Side-chain swaps in a nanobody against acylphosphatase

Target, acylphosphatase from Bacillaceae: MGIGLWKEVIDVKRYHAIVSGRVQGVGFRFQAQMNAQTHDLTGWVRNKSNGDVELEIQGDPKNIETFFESLHTLRFPAKIKHIEQNEKEPLPHEKKFVIYH

Starting nanobody, numbered sequentially like the target: QVQLVESGGGLVQPGGSLRLSCAASGSVGILLKGGWYRQAPGKQRELVAHISMFRLTDYADSVKGRFTISRDNAKNTVYLQMNSLKPEDTAVYYCNERRSYPGSGGSGGNEIEDSWGQGTQVTVSS

Backbone model:
């Protein structure tokens, strides 16, 4: 039997998202980075001048789902009112989830 | 809170098709995951299909290739297209939705809740 008879198949997806609500100044970007690291996801997150948070997230789609669900459990004073998202083409060789300032 | 209403059930011959709809109304929040479950007489309720907020889908083995779950965000509706129906698909079909709501008053964060519809009968019979 060859080595290819058992292997992990990784379905990699990438999403761009705009998160609206009370999401700046509340630890959101740090929590997003921690959640991404916990779930082996790459991408970036930044604050927008309109008060929203913008991010891109890449990896196993089941882990991306878990990533977003865990953001909804942020404590006081964070509150998520809306998420707009679109799928994007994955980037090769992305290794980190980065906070942009 | 959200209210879920299923529709589209009915009587159909083997090999036929039906499309179920789960319409959400009221305070709808953010849909995290939508799903369809079914319960045949004398059996436990079983997962049929679910779809995430990113339209990632998963299906029970017994329906793969025959059923398709989808969603229309503008209408707050989750659909189940059922093709090549068999007598074994006869059941009451229930939609279930996991949704996130911003907390009110002094509560922190968002609240995650699961909601169920009332069910719609699907009967596949000659």
């Amino acid at each position: 039997m060859g080595i290819g008879l058992w292997k992990e198949v990784i379905d990699v997806k990438r999403y761009h998202a705009i998160v609206s609500g009370r999401v700046q100044g509340v630890g959101f970007r740090f929590q997003a980075q921690m959640n991404a690291q916990t779930h082996d996801l790459t991408g970036w997150v930044r604050n927008k001048s309109n008060g929203d948070v913008e991010l891109e997230i890449q990896g196993d789609p089941k882990n991306i789902e878990t990533f977003f669900e865990s953001l909804h459990t942020l404590r006081f004073p964070a509150k998520i009112k809306h998420i707009e998202q679109n799928e994007k083409e994955p980037l090769p060789h992305e290794k980190k989830f980065v906070i942009y300032h | 809170q959200v209210q879920l209403v299923e529709s589209g059930g009915g009587l159909v011959q083997p090999g036929g098709s039906l499309r179920l709809s789960c319409a959400a109304s009221g305070s709808v929040g953010i849909l995290l995951k939508g799903g369809w479950y079914r319960q045949a007489p004398g059996k436990q309720r079983e997962l049929v299909a679910h779809i995430s907020m990113f339209r990632l889908t998963d299906y029970a083995d017994s329906v793969k290739g025959r059923f398709t779950i989808s969603r229309d965000n503008a209408k707050n509706t989750v659909y189940l297209q059922m093709n090549s129906l068999k007598p074994e698909d006869t059941a009451v079909y229930y939609c279930n939705e996991r949704r996130s709501y911003p907390g009110s008053g002094g509560s922190g964060g968002n609240e995650i809740e699961d909601s169920w519809g009332q069910g719609t009968q699907v009967t596949v019979s000659s």

The structures and binding effects described here may be plausible, but all are computed and none is measured.

Problem: What do M53I and D58H, both in the nanobody's CDR2, do to the starting design?

Solution: The mutant is predicted to bind far more weakly. Originally M53 lies against target I83 and hydrogen-bonds through its backbone to target Q85, while D58 forms a salt bridge with target K62. Branching at 53 or lost charge at 58 could be responsible, but the mutant cannot be placed reliably.

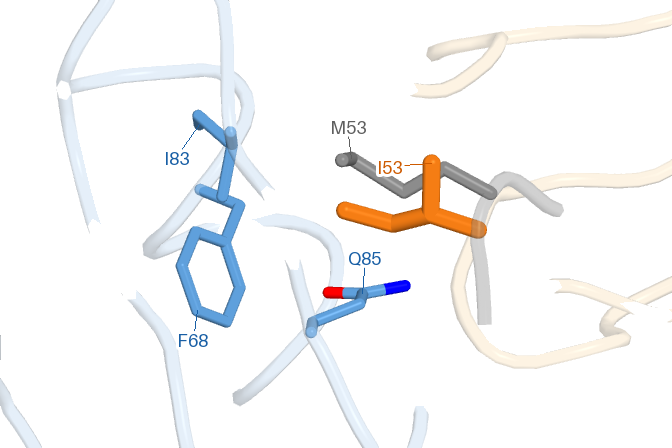
M53I beside target F68, I83 and Q85, with the old side chain gray, the new one orange and target residues blue. Each close-up shows one of several predicted models, with close polar atoms joined by dashes; the description keeps to bonds found in a majority of the models.

Problem: How does the starting design respond to L56S in CDR2 and G109S in CDR3?

Solution: Predicted affinity decreases. L56 rests on target P61, which the smaller serine hardly reaches. S109 adds a hydrogen bond to the backbone of target F76, but binder N110 stops packing against target H72. The lost packing may outweigh the new bond.

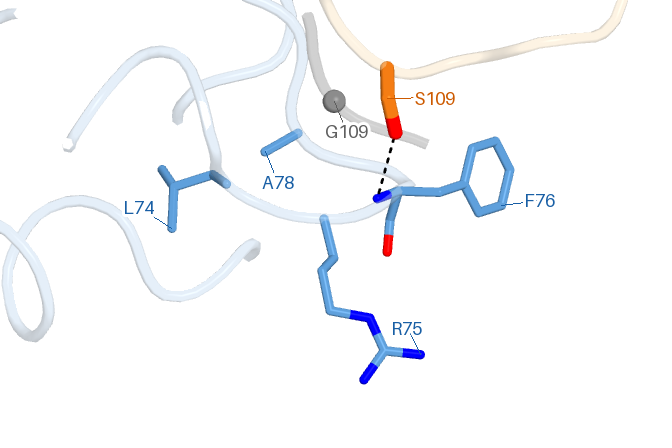
G109S near target L74, R75, F76 and A78.

Problem: What follows from I30V in CDR1 with S100N, G109S and N110D in CDR3?

Solution: Predicted affinity decreases sharply, and no dependable pose emerges. In the starting design, I30, S100 and N110 all meet target H72, and N110 also hydrogen-bonds to the backbone of target I80. The swaps may disturb this shared patch, though none is isolated.

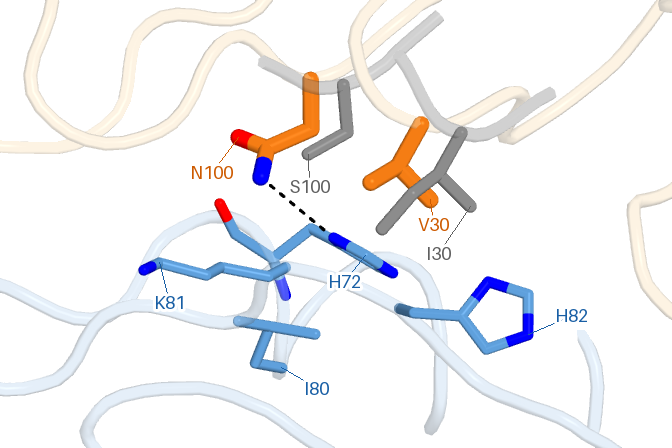
I30V and S100N with target H72, I80, K81 and H82.

Problem: What happens with S104P and G108E in CDR3?

Solution: Predicted affinity is essentially unchanged, and the starting design stays. Position 104 only brushes target K79 before and after, and 108 remains at the fringe of target F76, so there seems little to gain or lose.

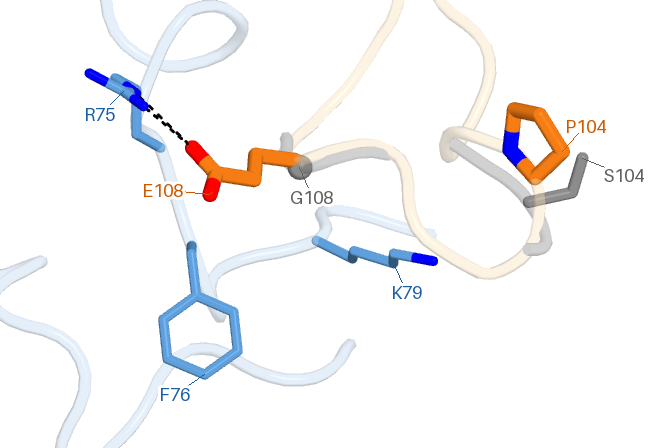
G108E and S104P near target R75, F76 and K79.

Problem: How do S52A and D58E in CDR2 fare together with G106D and G108E in CDR3?

Solution: This mutant is predicted to bind more tightly and becomes the best design so far. D106 and E108, replacing glycines with little or no contact, hydrogen-bond through their backbones to target R22, whose positive charge may also suit nearby acids. Binder S107 settles on target F76. A52 keeps the packing against target E65, which gains bonds from the backbones of binder M53 and F54. These gains apparently outweigh the lost salt bridges from binder 58 and K33 and reduced packing by I30. No single swap can take the credit.

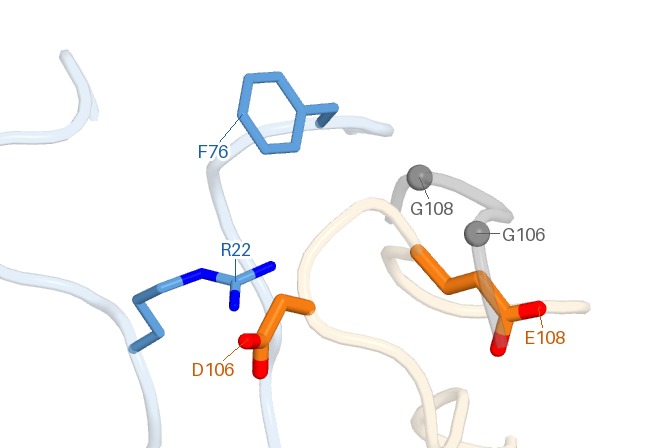
G108E and G106D with target R22 and F76.

Problem: Starting from this design, what do L32E in CDR1 and S100D, P102W and N110H in CDR3 do?

Solution: Much weaker binding is predicted, with no trustworthy pose. L32 had rested on target E69 and H72, S100 had bonded to H72, P102 had lain against target K79 and K81, and N110 had held target I80. New acids near E69 may be repelled, and the larger rings may crowd the loop.

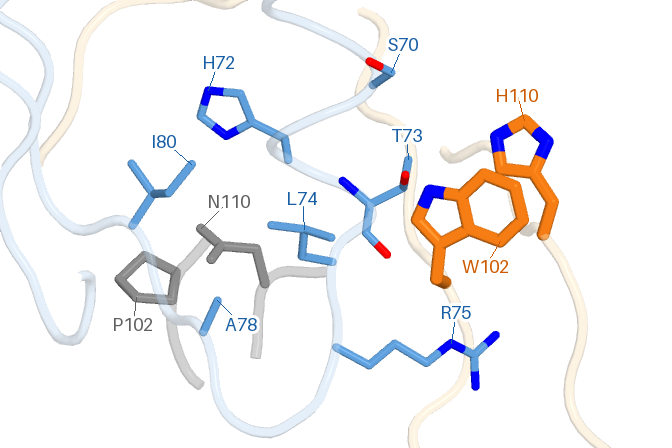
P102W and N110H, overlaid on the earlier pose, near target H72, R75, A78 and I80.

Problem: What is the effect of F54T in CDR2 with G105T in CDR3?

Solution: Predicted affinity decreases steeply, and the mutant's placement is uncertain. The F54 ring had covered target Y15, I64, E65, F68 and Q85, a partly hydrophobic patch probably too broad for threonine. G105 had bonded through its backbone to target K79, which may require glycine's flexibility.

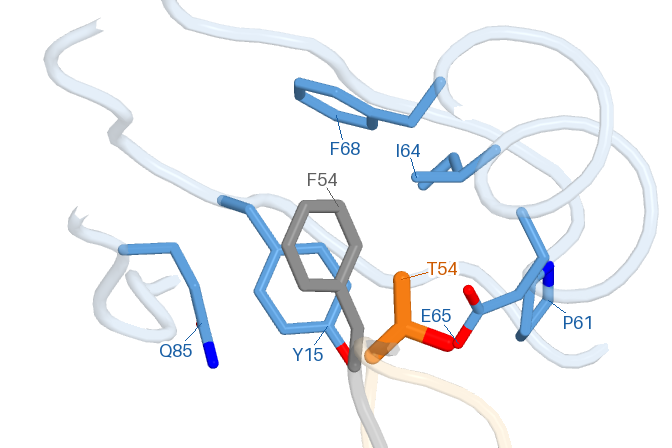
F54T, overlaid on the earlier pose, among target Y15, I64, E65, F68 and Q85.

Problem: What comes of L56Y in CDR2 and S107L in CDR3?

Solution: Predicted affinity increases, and both swaps are carried forward in the best design so far. Y56 covers target P61, K62 and E65 as leucine did, and the backbones of Y56 and neighboring R55 now bond to E65. L107 stays on target F76, offering that ring a more hydrophobic partner than serine. Either swap, or both, may help.

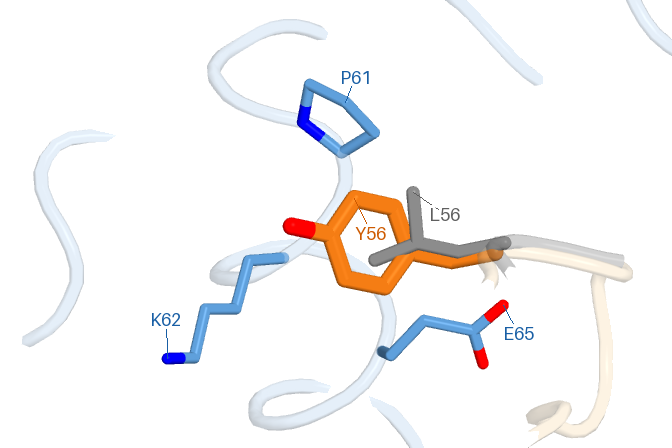
L56Y against target P61, K62 and E65.

Problem: How does this design take L32Q in CDR1 and P102R in CDR3?

Solution: It is predicted to bind far more weakly, with no clear docking arrangement. Polar glutamine replaces the leucine lying on target H72. Arginine replaces the proline against target K79 and K81, plausibly adding charge repulsion and loosening the loop.

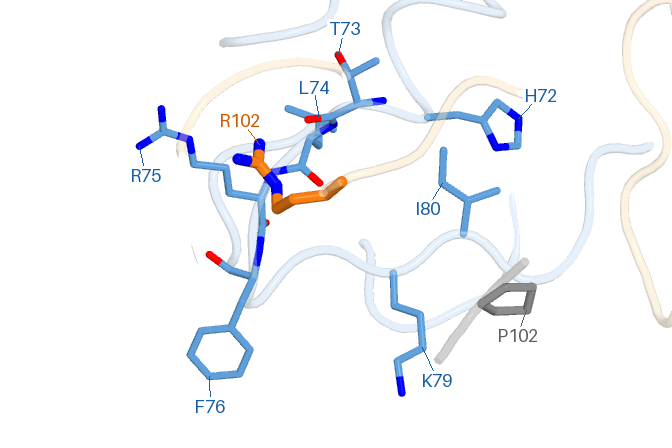
P102R, overlaid on the earlier pose, near target H72, R75, K79 and I80.

Problem: What about M53L in CDR2 with G109D in CDR3?

Solution: Predicted affinity decreases greatly, and the pose is unresolved. M53 had bonded to target E65 through its backbone, which leucine could also do, and G109 had only grazed target A78 and K79. These contacts do not explain the loss.

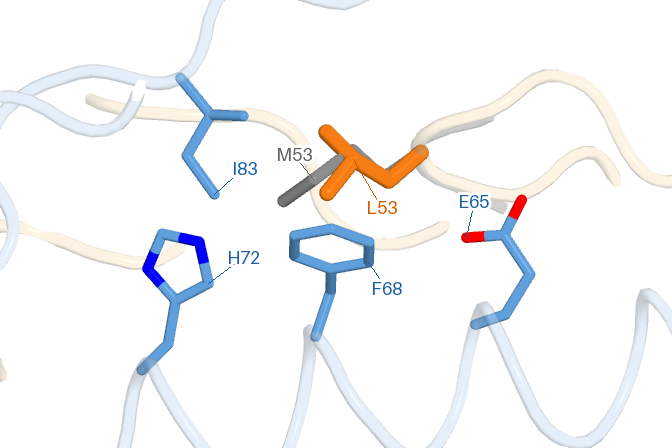
M53L near target E65, F68, H72 and I83.

Problem: What results from Y56F in CDR2 with S104P, D106E and L107S in CDR3?

Solution: The mutant is predicted to bind more weakly. F56 retains the packing but loses the backbone bond to target E65, and S107 scarcely meets target F76. P104 and E106 behave like the residues they replace, so suspicion falls on 56 and 107.

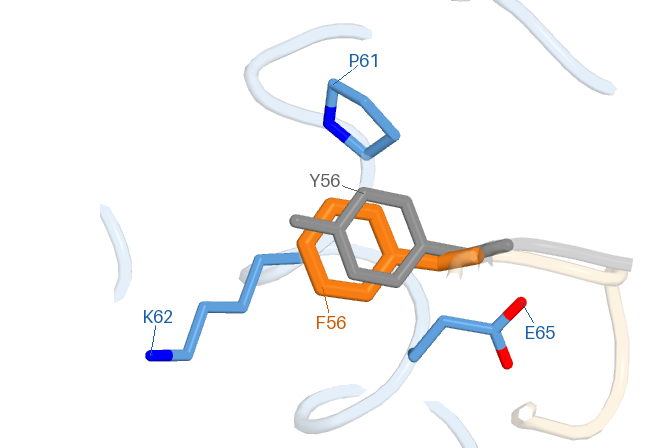
Y56F beside target P61, K62 and E65.

Problem: How do D106Q and I112Y in CDR3 change the prediction?

Solution: A large decrease in affinity is predicted, without a convincing pose. Glutamine removes a negative charge from the position bonded to target R22, and tyrosine may be too bulky where I112 lies against target H72.

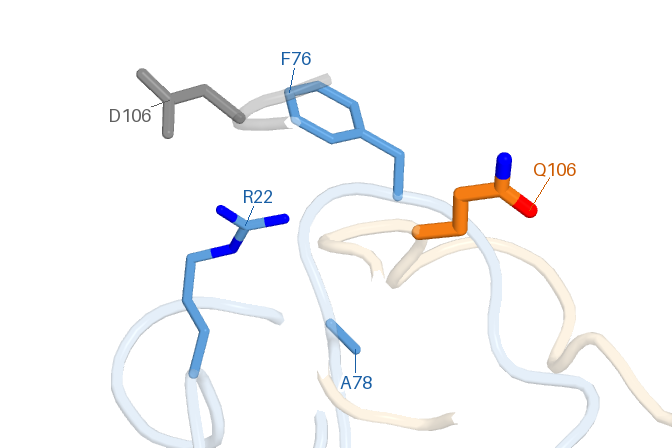
D106Q, overlaid on the earlier pose, near target R22, F76 and A78.

Problem: What happens when L32M in CDR1 and E58K in CDR2 join G105F and N110D in CDR3?

Solution: Far weaker binding is predicted, and no position on the target is well supported. In the best design so far, E58 does pair with target K62, so lysine could repel it. The other swaps alter residues touching target H72, K79 and I80, leaving the cause open.

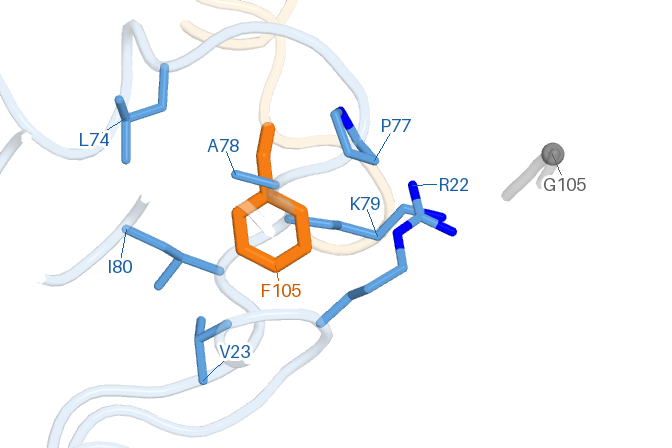
G105F, overlaid on the earlier pose, near target R22, A78, K79 and I80.

Problem: What do Y56L in CDR2 and E108Q in CDR3 do?

Solution: Predicted affinity decreases. Leucine packs on the same target residues, but the backbone bonds from binder 55 and 56 to target E65 disappear, as does the salt bridge from binder E58 to target K62. Q108 keeps its backbone bond to target R22 and adds another to target K79. This suggests tyrosine helps position CDR2, although the lost charge at 108 may matter too.

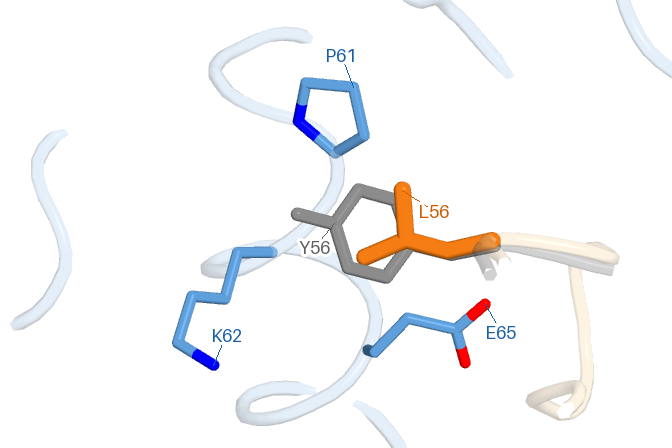
Y56L with target P61, K62 and E65.

Problem: How does the pair L107Y and N110M in CDR3 fare?

Solution: The mutant is predicted to bind much more weakly. Y107 still rests on target F76. M110 packs against target H72, K79 and I80, but cannot make asparagine's hydrogen bond to the I80 backbone. Binder E108 also lets go of target R22, and P102 of target K81. Extra packing seems a poor substitute for these anchors.

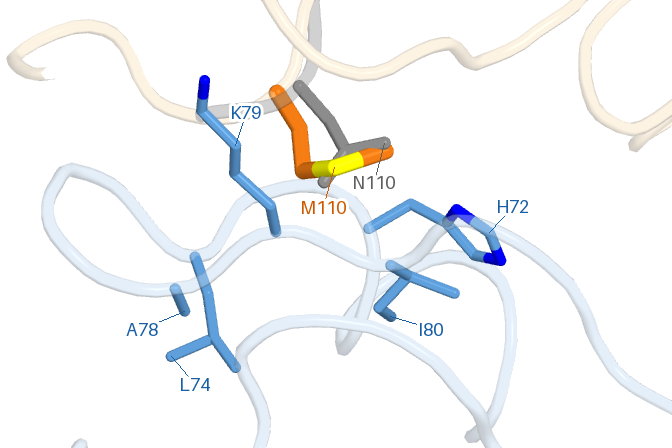
N110M among target H72, L74, A78, K79 and I80.

Problem: What is the result of I30L in CDR1 with G105H in CDR3?

Solution: Predicted affinity decreases drastically, with no reliable pose to inspect. Leucine may fit target H72, I80 and K81 less well than isoleucine. Alternatively, histidine may distort the backbone that bonds to target K79, as the other replacements of G105 might.

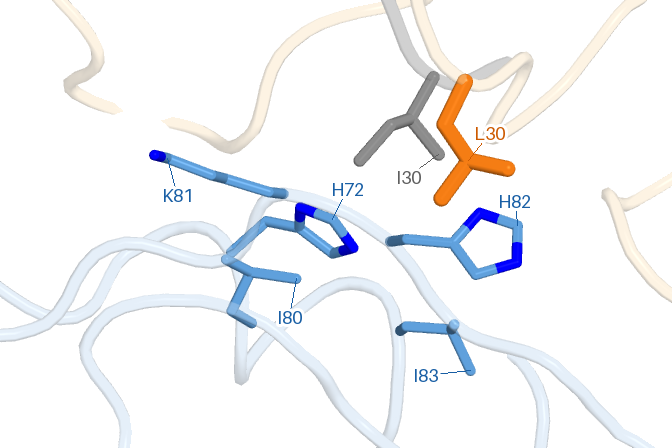
I30L, overlaid on the earlier pose, near target H72, I80, K81 and H82.

Problem: What follows from F54I in CDR2 and S100G in CDR3?

Solution: Weaker binding is predicted. I54 still meets target Y15, I64 and F68 but misses E65 and Q85, and the backbones of binder 53 to 55 lose their bonds to E65. G100 gives up serine's hydrogen bond to target H72. Binder K33 regains its salt bridge with E65, apparently without making up the difference.

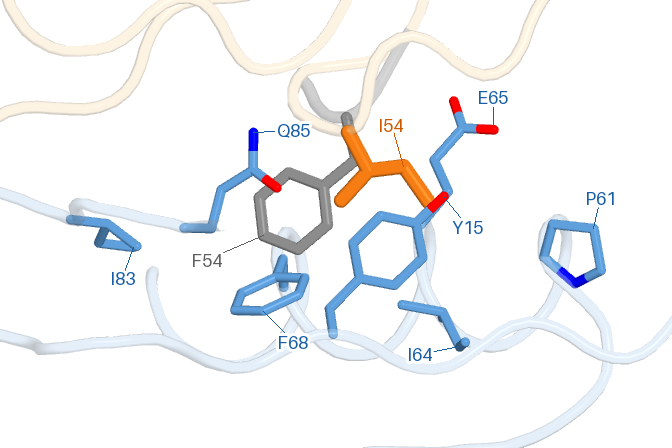
F54I among target Y15, I64, E65, F68 and Q85.

Problem: What do A52N in CDR2 and E108F in CDR3 bring?

Solution: Predicted affinity decreases. N52 makes only glancing contact with target E65, and the backbones of binder M53 and F54 release it, perhaps because asparagine is too large here. F108 loses the backbone bond to target R22 and merely skims target A78 and K79.

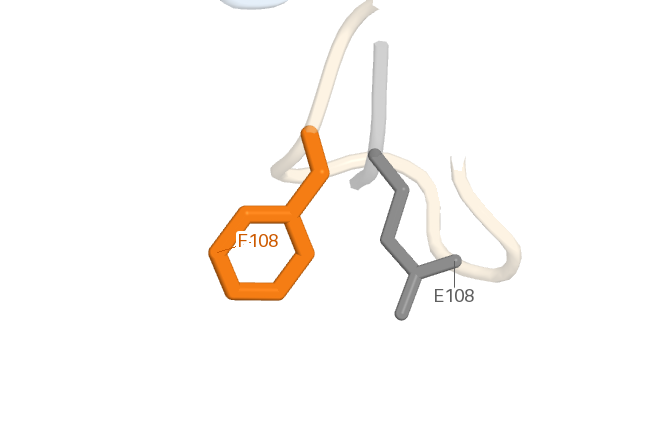
E108F, with no target residue near enough to be drawn.

The best design overall carries S52A, L56Y, D58E, G106D, S107L and G108E. It is predicted to bind far more tightly than the start, with moderate confidence in the modelled interface.

Final nanobody: QVQLVESGGGLVQPGGSLRLSCAASGSVGILLKGGWYRQAPGKQRELVAHIAMFRYTEYADSVKGRFTISRDNAKNTVYLQMNSLKPEDTAVYYCNERRSYPGSGDLEGNEIEDSWGQGTQVTVSS

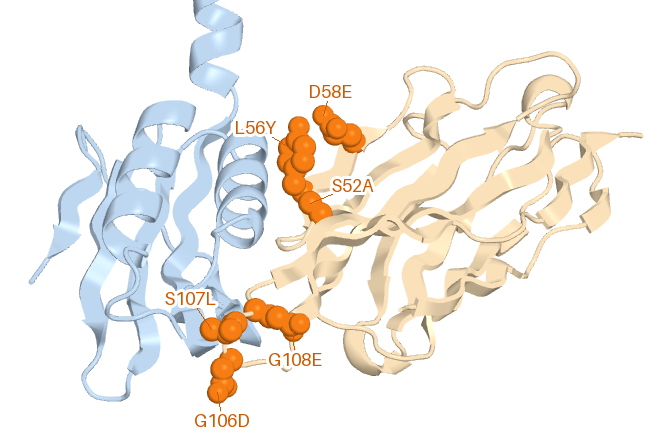
The final complex, with the target pale blue, the binder pale orange and side chains that differ from the start as orange spheres.

The predictions favor a CDR2 whose backbone at 53 to 56 bonds to target E65, with a small residue at 52, phenylalanine at 54 over target Y15, I64 and F68, and tyrosine at 56 against target P61 and K62. An acid at binder 58 can pair with K62, and binder R98 pairs with target E69.

Around target H72, K79 and I80, they favor the binder's original hydrophobic I30, L32, P102 and I112, hydrogen-bonding S100 and N110, and flexible G105. Acids at binder 106 and 108 appear to suit target R22, and leucine at 107 suits target F76.

They disfavor shrinking binder 54 or 56, adding a side chain at 105, replacing N110, and placing like charges together. Since every mutant combines swaps, these preferences for single positions remain inferences.